# Tuning a nanobody against a GIY-YIG domain protein

The starting design is a nanobody that sits across strands and neighbouring helices of its target, a GIY-YIG domain-containing protein from Alphaproteobacteria. All structures and binding outcomes here are computed, not measured.

Target: MPVQAGFVYVIGCADARGYVTYVGWTVDLDRRLARHNAGTGAKSTRGRVWSLLYAERLGDRRAAMSREWNLKRDRALRRRLALAAQGLG

Starting nanobody: EVQLVESGGGVVQPGGSLRLSCAASGFTSSIVMMYWYRQAAGIERELIASITRGGVEYYVDSVKGRFTISRDNSENTMYLQMNSLRAEDTGLYYCASLPAVRGGGGSRFVDYWGQGTLVTVSS

Backbone model:
């Protein structure tokens, strides 16, 4: 693994209004997911139990930020991930 | 422990097809992601396709429409069907996986990698 390797990821959660997703990036996927589930990740992820739906290892920080931006805009992919997570896809 | 063994590489003419396989063994938990990476001479290994446990596929632009990733649930095997091959597709193709997903702390994601299978596209 390259020194600056990181992950762009999608997590998902079922809640009362439906299934929601969150996109982020991190150098430490284990720690980041744990922080989301402990309520110390991001403001929008508090109060939920999240599962990892997708992750992609990238070789540097700039690539991860660029891919995160593209993934946030890729509603079709995130919709497919959400449906598959619910057994509907 | 998880082991990944690639097969199906070979020499093919431009426009040809190949099907790569990745046989996975040693699973004790779900695999979240499986991937195909490619490494051409003098270039860092690059992701080309991935598939989630739920069957959701992702492809980089350079292979979209030509390559298809799939999983065989009954044989713990992932495939990469490569069509319309081009000289620039030449390289060492690696299977990789990201197993053992836990919501919340306690587990570490550990990458597993195969040894690679060589694909050569030449006239």
């Amino acid at each position: 693994m390259p020194v600056q390797a990181g992950f762009v990821y999608v997590i998902g959660c079922a809640d009362a209004r439906g299934y929601v997703t969150y996109v982020g990036w991190t150098v430490d996927l284990d720690r980041r997911l744990a922080r989301h589930n402990a309520g110390t990740g991001a403001k929008s992820t508090r109060g939920r139990v999240w599962s990892l739906l997708y992750a992609e290892r990238l070789g540097d920080r700039r690539a991860a930020m660029s891919r995160e931006w593209n993934l946030k805009r890729d509603r079709a992919l995130r919709r497919r991930l959400a449906l598959a997570a619910q057994g509907l896809g | 422990e998880v082991q990944l063994v690639e097969s199906g590489g070979g020499v093919v003419q431009p426009g040809g097809s190949l099907r790569l396989s990745c046989a996975a063994s040693g699973f004790t938990s779900s695999i979240v992601m499986m991937y195909w990476y490619r490494q051409a001479a003098g270039i860092e290994r690059e992701l080309i396709a991935s598939i989630t446990r739920g069957g959701v596929e992702y492809y980089v632009d350079s292979v979209k429409g030509r390559f298809t990733i799939s999983r065989d649930n009954s044989e713990n095997t992932m495939y990469l069907q490569m069509n319309s091959l081009r000289a620039e597709d030449t390289g060492l193709y690696y299977c990789a996986s990201l197993p053992a997903v836990r919501g919340g702390g306690g587990s570490r994601f550990v990458d597993y990698w195969g040894q690679g299978t060589l694909v050569t596209v030449s006239s």

Numbering is sequential along each chain, not by an antibody scheme, and residues are the nanobody's unless marked as the target's.

In CDR1, Val32, Met33 and Tyr35 lie along the target strand from Leu52 to Glu56. In CDR2, Val56 and Glu57 meet the target helix around Arg80. In CDR3, Phe109 nestles among target Leu29, Leu33 and Leu52, while Asp111 pairs with target Arg57. Each step modifies the template, meaning the best design so far.

## 1. Y58H/R108H

Tyr58 rests against target Arg67, and Arg108 against target Asp30. Predicted affinity holds about level, and the template stays. His58 hydrogen-bonds to target Arg67 and His108 still touches target Asp30, so the new contacts may simply replace the old.

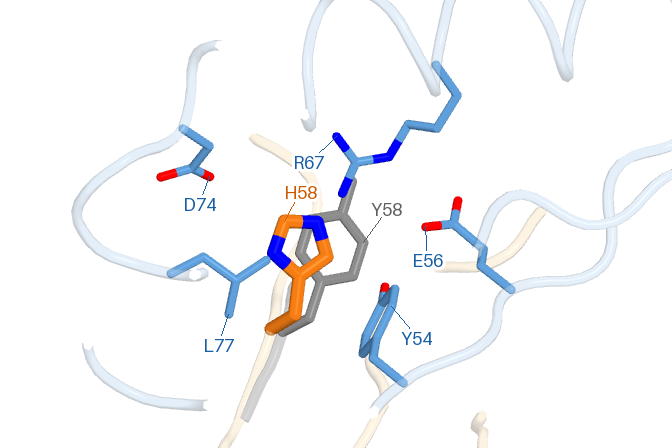
Y58H near target Tyr54 and Arg67, with the old side chain gray, the new one orange and target residues blue. The close-ups each come from a single predicted structure, whose polar contacts are dashed; the text counts only contacts that most of the models share.

## 2. V56D/G105I/D111Q

Val56 contacts target Arg80 and Leu81, Gly105 has no steady partner, and Asp111 forms a salt bridge with target Arg57. Predicted affinity falls sharply, with no reliable binding pose. Placing a carboxylate beside a leucine and neutralizing a salt bridge are both plausible costs.

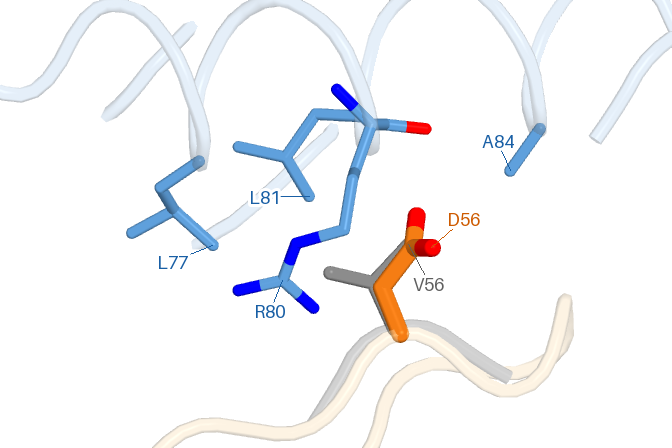
V56D overlaid on the template's pose, near target Arg80 and Leu81.

## 3. T52S/G104R/D111Y

Thr52 grazes target Leu53, Tyr54 and Leu81, Gly104 makes no lasting contact, and Asp111 pairs with target Arg57. The combination is expected to reduce affinity greatly, and its placement is uncertain. As in step 2, the acid at 111 is gone, a suggestive link that neither step isolates.

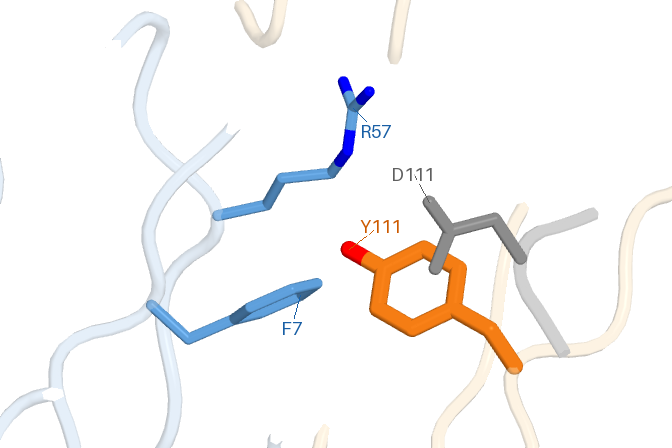
D111Y beside target Phe7 and Arg57.

## 4. Y35V/G104A

Tyr35 lies against target Ala55 and Glu56 and hydrogen-bonds to the former's backbone, while Gly104 has no regular partner. Predicted affinity falls steeply, leaving no dependable pose. Valine is shorter and lacks a hydroxyl, so it probably leaves those contacts unreplaced, though Ala104 could also disturb CDR3.

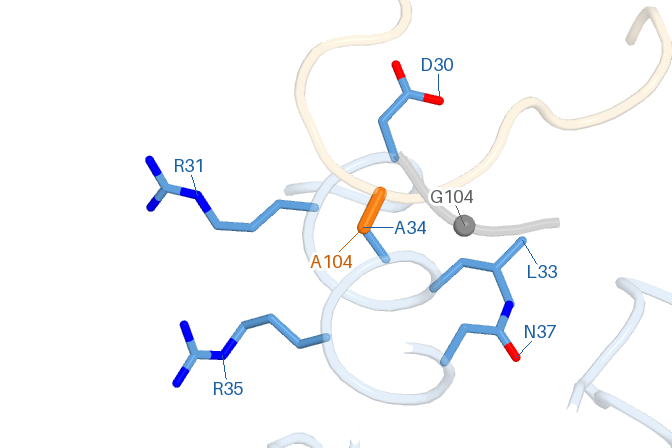
G104A overlaid on the template's pose, near target Leu33 and Asn37.

## 5. V56S/Y58S/R108H

Val56 touches target Arg80 and Leu81, Tyr58 target Arg67, and Arg108 target Asp30. A large fall in predicted affinity follows, and the nanobody cannot be placed with confidence. His108 is tolerated in step 1, so suspicion falls on the serines, which strip nonpolar surface from CDR2.

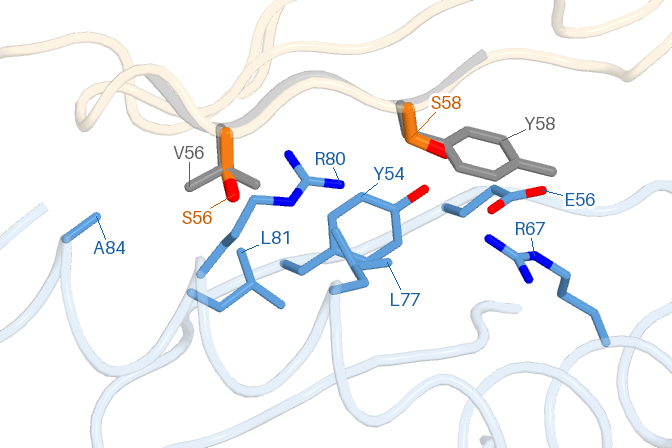
V56S/Y58S overlaid on the template's pose, near target Arg67, Arg80 and Leu81.

## 6. T52I/V56I/R108K

Thr52 lightly brushes the target, Val56 meets target Arg80 and Leu81, and Arg108 meets target Asp30. These substitutions are expected to reduce affinity severely. No clear pose emerges to explain why, although the larger isoleucines might crowd each other near target Leu81.

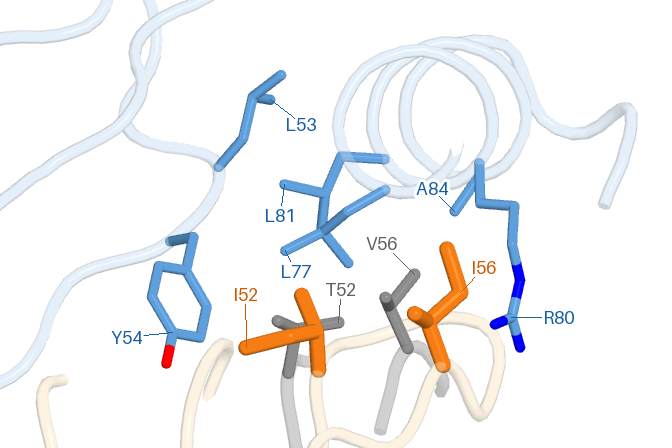
T52I/V56I near target Tyr54, Arg80 and Leu81.

## 7. Y35R

Tyr35, hydrogen-bonded to the backbone of target Ala55, now changes alone. Predicted affinity falls far below the template's, with no settled pose. Arginine probably cannot reproduce the ring's packing, and it would bring positive charge near target Arg57.

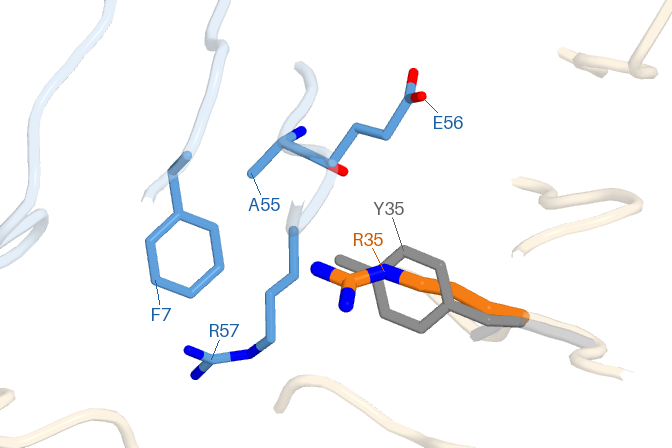
Y35R overlaid on the template's pose, near target Ala55, Glu56 and Arg57.

## 8. Y35R/R108W

Tyr35 contacts target Ala55 and Glu56, and Arg108 leans on target Asp30. Predicted affinity again falls heavily, and the pose is unresolved. Y35R alone suffices for such a loss, so all we learn about Trp108 is that it offers no rescue.

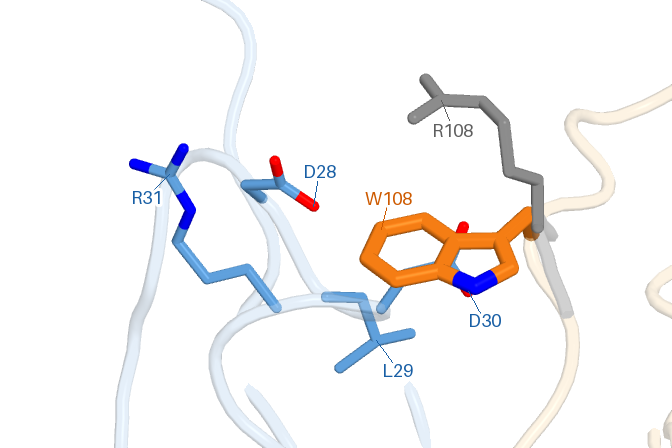
R108W overlaid on the template's pose, near target Asp30 and Arg31.

## 9. Y58R

Tyr58 sits against target Arg67. Predicted affinity rises, and this variant becomes the template. Arg58 hydrogen-bonds to target Tyr54 and lies against both that ring and target Leu77, while Met33 gains contact with target Ala55. These additions apparently outweigh the nearby like charge of target Arg67.

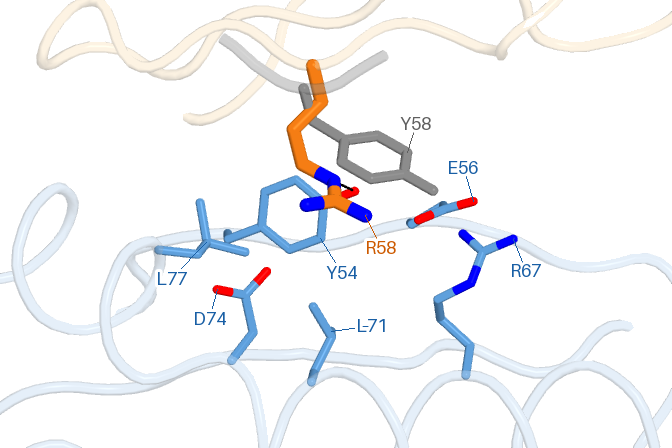
Y58R among target Tyr54, Arg67 and Leu77.

## 10. M33L

Met33 covers target Tyr54 and Ala55. The substitution is expected to reduce affinity drastically, and no trustworthy pose remains. Leucine is also hydrophobic, so shape is the likely issue: flexible, unbranched methionine may fit along the strand where a branched side chain cannot.

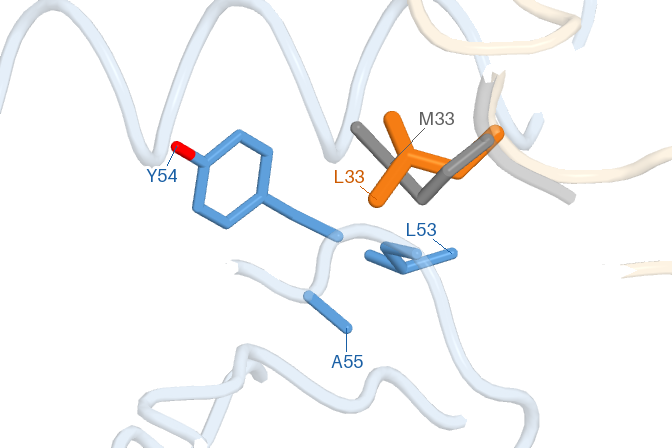
M33L overlaid on the template's pose, near target Tyr54 and Ala55.

## 11. M33T/G54A

Met33 contacts target Tyr54 and Ala55, and Gly54 just reaches target Ala84. Predicted affinity falls a long way, without a convincing pose. Short, branched threonine would fit the shape argument from step 10, but the added methyl at 54 could contribute too.

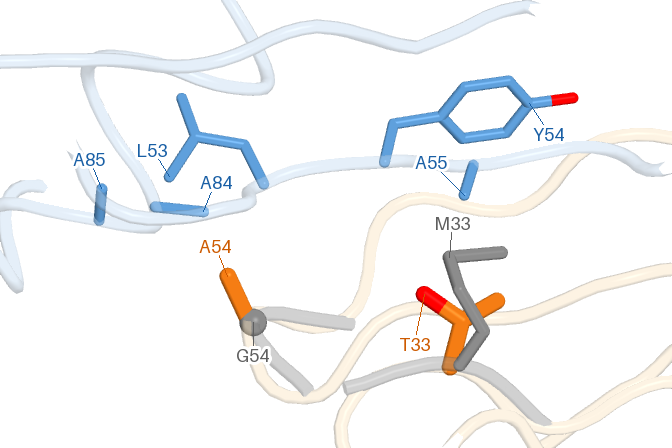
M33T/G54A overlaid on the template's pose, near target Tyr54, Ala55 and Ala84.

## 12. R58T/D111E

Arg58 engages target Tyr54 and Leu77 close to target Arg67, and Asp111 pairs with target Arg57. Together the substitutions are expected to enhance affinity, and both enter the template.

Thr58 gives up the hydrogen bond but still touches target Leu77. Glu111 keeps the salt bridge and adds packing against target Phe7 and Arg57, and Arg108 regains contact with target Asp30. Relief of charge repulsion, the longer acid's reach, or both could be responsible.

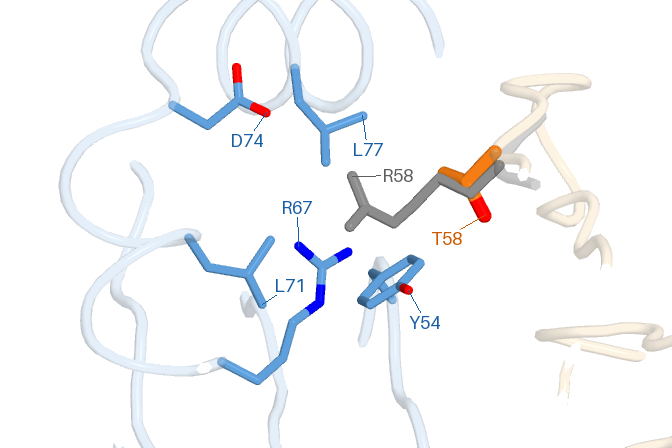
R58T near target Tyr54, Arg67 and Leu77.

## 13. T58D/E111S

Thr58 touches target Leu77, while Glu111 engages target Phe7 and Arg57. Predicted affinity falls sharply, and the binding mode becomes uncertain. Serine cannot form the salt bridge, and aspartate probably suits a leucine neighbour poorly.

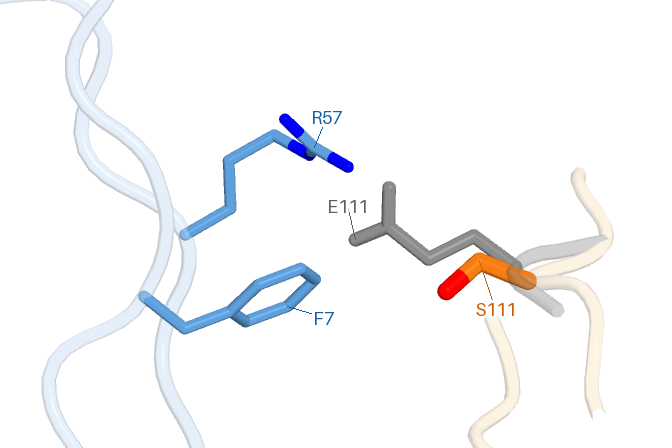
E111S overlaid on the template's pose, near target Phe7 and Arg57.

## 14. Y35S/S50W/R53W

Tyr35 bonds to the backbone of target Ala55, Ser50 skims target Tyr54, and Arg53 rests on target Leu88. The set is expected to reduce affinity greatly and gives no reliable pose. The bulky tryptophans may not fit, and the tyrosine's contacts may go unreplaced.

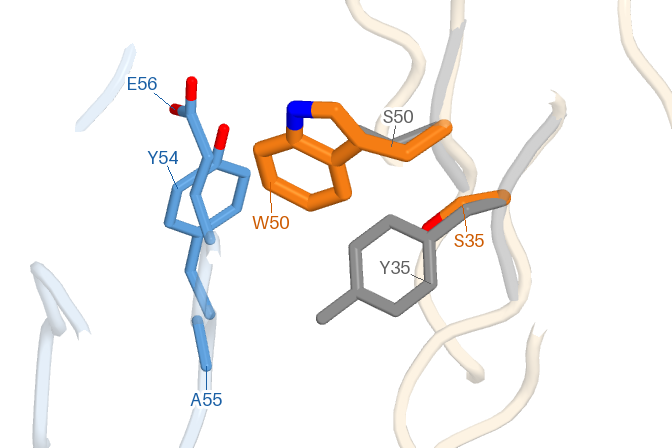
Y35S/S50W overlaid on the template's pose, near target Tyr54, Ala55 and Glu56.

## 15. Y35G/L98Y/V110T

Tyr35 touches and hydrogen-bonds to target Ala55, Leu98 only grazes target Leu29, Leu52 and Ala55, and Val110 has no steady partner. Predicted affinity rises, and all three substitutions join the template.

Neither Gly35 nor Thr110 makes a lasting contact, but Tyr98 now lies against target Ala55. Tyr37 gains packing and a hydrogen bond to the backbone at target Arg57, and Val32 reaches target Leu53. The new ring plausibly fills space vacated at 35, a compensation the earlier Tyr35 variants lack, though no substitution is tested alone.

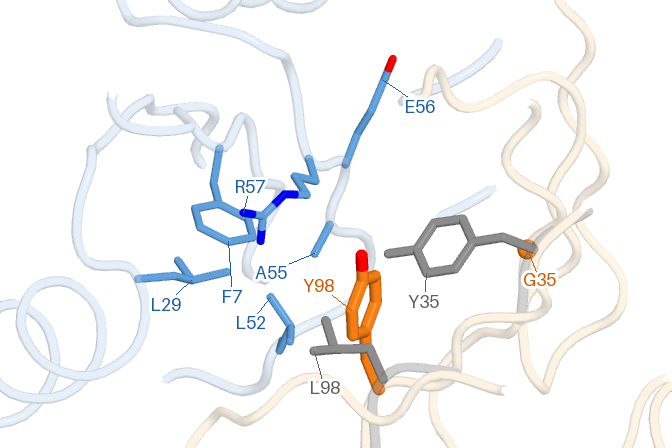
Y35G/L98Y near target Phe7, Ala55 and Arg57.

## 16. V32I/Y98L

Val32 contacts target Leu52 and Leu53, and Tyr98 contacts target Ala55. Predicted affinity falls, so the template stays. Ile32 retains only target Leu52, and Leu98 scarcely reaches the surface. Val101 loses its contact with target Leu33 and its backbone hydrogen bond to target Leu52, while Glu44 leaves target Gly59. Either substitution may shift how the whole nanobody sits.

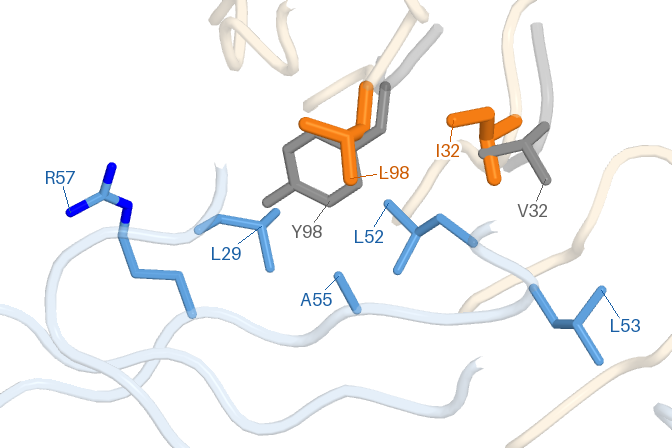
V32I/Y98L near target Leu52, Leu53 and Ala55.

## 17. V32I/V101Y/E111Y

Val32 touches target Leu52 and Leu53, Val101 fits against target Leu33 and Leu52, and Glu111 engages target Phe7 and Arg57. The fall in predicted affinity is large, with no well-defined pose. Crowding at 101 and loss of the salt bridge are likely costs, and Ile32 may add to them.

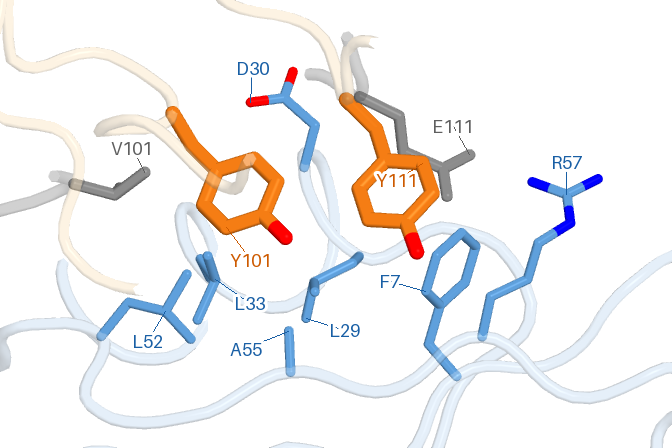
V101Y/E111Y overlaid on the template's pose, near target Leu33, Leu52 and Arg57.

## The best design and what the target wants

The design from step 15 is best overall. It carries Y35G/Y58T/L98Y/V110T/D111E, with a confidently modelled interface and predicted affinity far above the start's.

Final nanobody: EVQLVESGGGVVQPGGSLRLSCAASGFTSSIVMMGWYRQAAGIERELIASITRGGVETYVDSVKGRFTISRDNSENTMYLQMNSLRAEDTGLYYCASYPAVRGGGGSRFTEYWGQGTLVTVSS

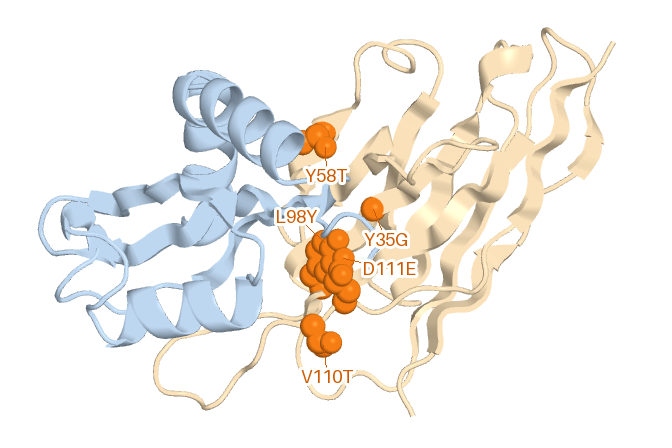
The final complex, with the target pale blue, the nanobody pale orange and side chains that differ from the start as orange spheres.

Along the target strand from Leu52 to Ala55, the predictions favor closely fitted packing from Val32, Met33 and a tyrosine. That tyrosine can sit at 35 or, in the best combination, at 98 alongside Gly35. The backbone matters in the final model too: Val101 and Gly103 pair with target Leu52 and Trp50, and Tyr37 bonds to the main chain of target Arg57.

On the flanks, the favored designs keep Val56 against target Leu81, and Val101 and Phe109 against the target's leucine patch. Position 58 accepts several side chains, with the preferred ones reaching target Leu77. Charges are matched by an acid at 111, glutamate in the best design, facing target Arg57, and by Arg108 facing target Asp30.

The predictions argue against leucine at 33 and against removing Tyr35 without a replacement ring. Less certainly, since these changes only appear in combination, they disfavor losing the acid at 111, replacing Val32 or Val56, and adding bulk at 50, 52 or 101.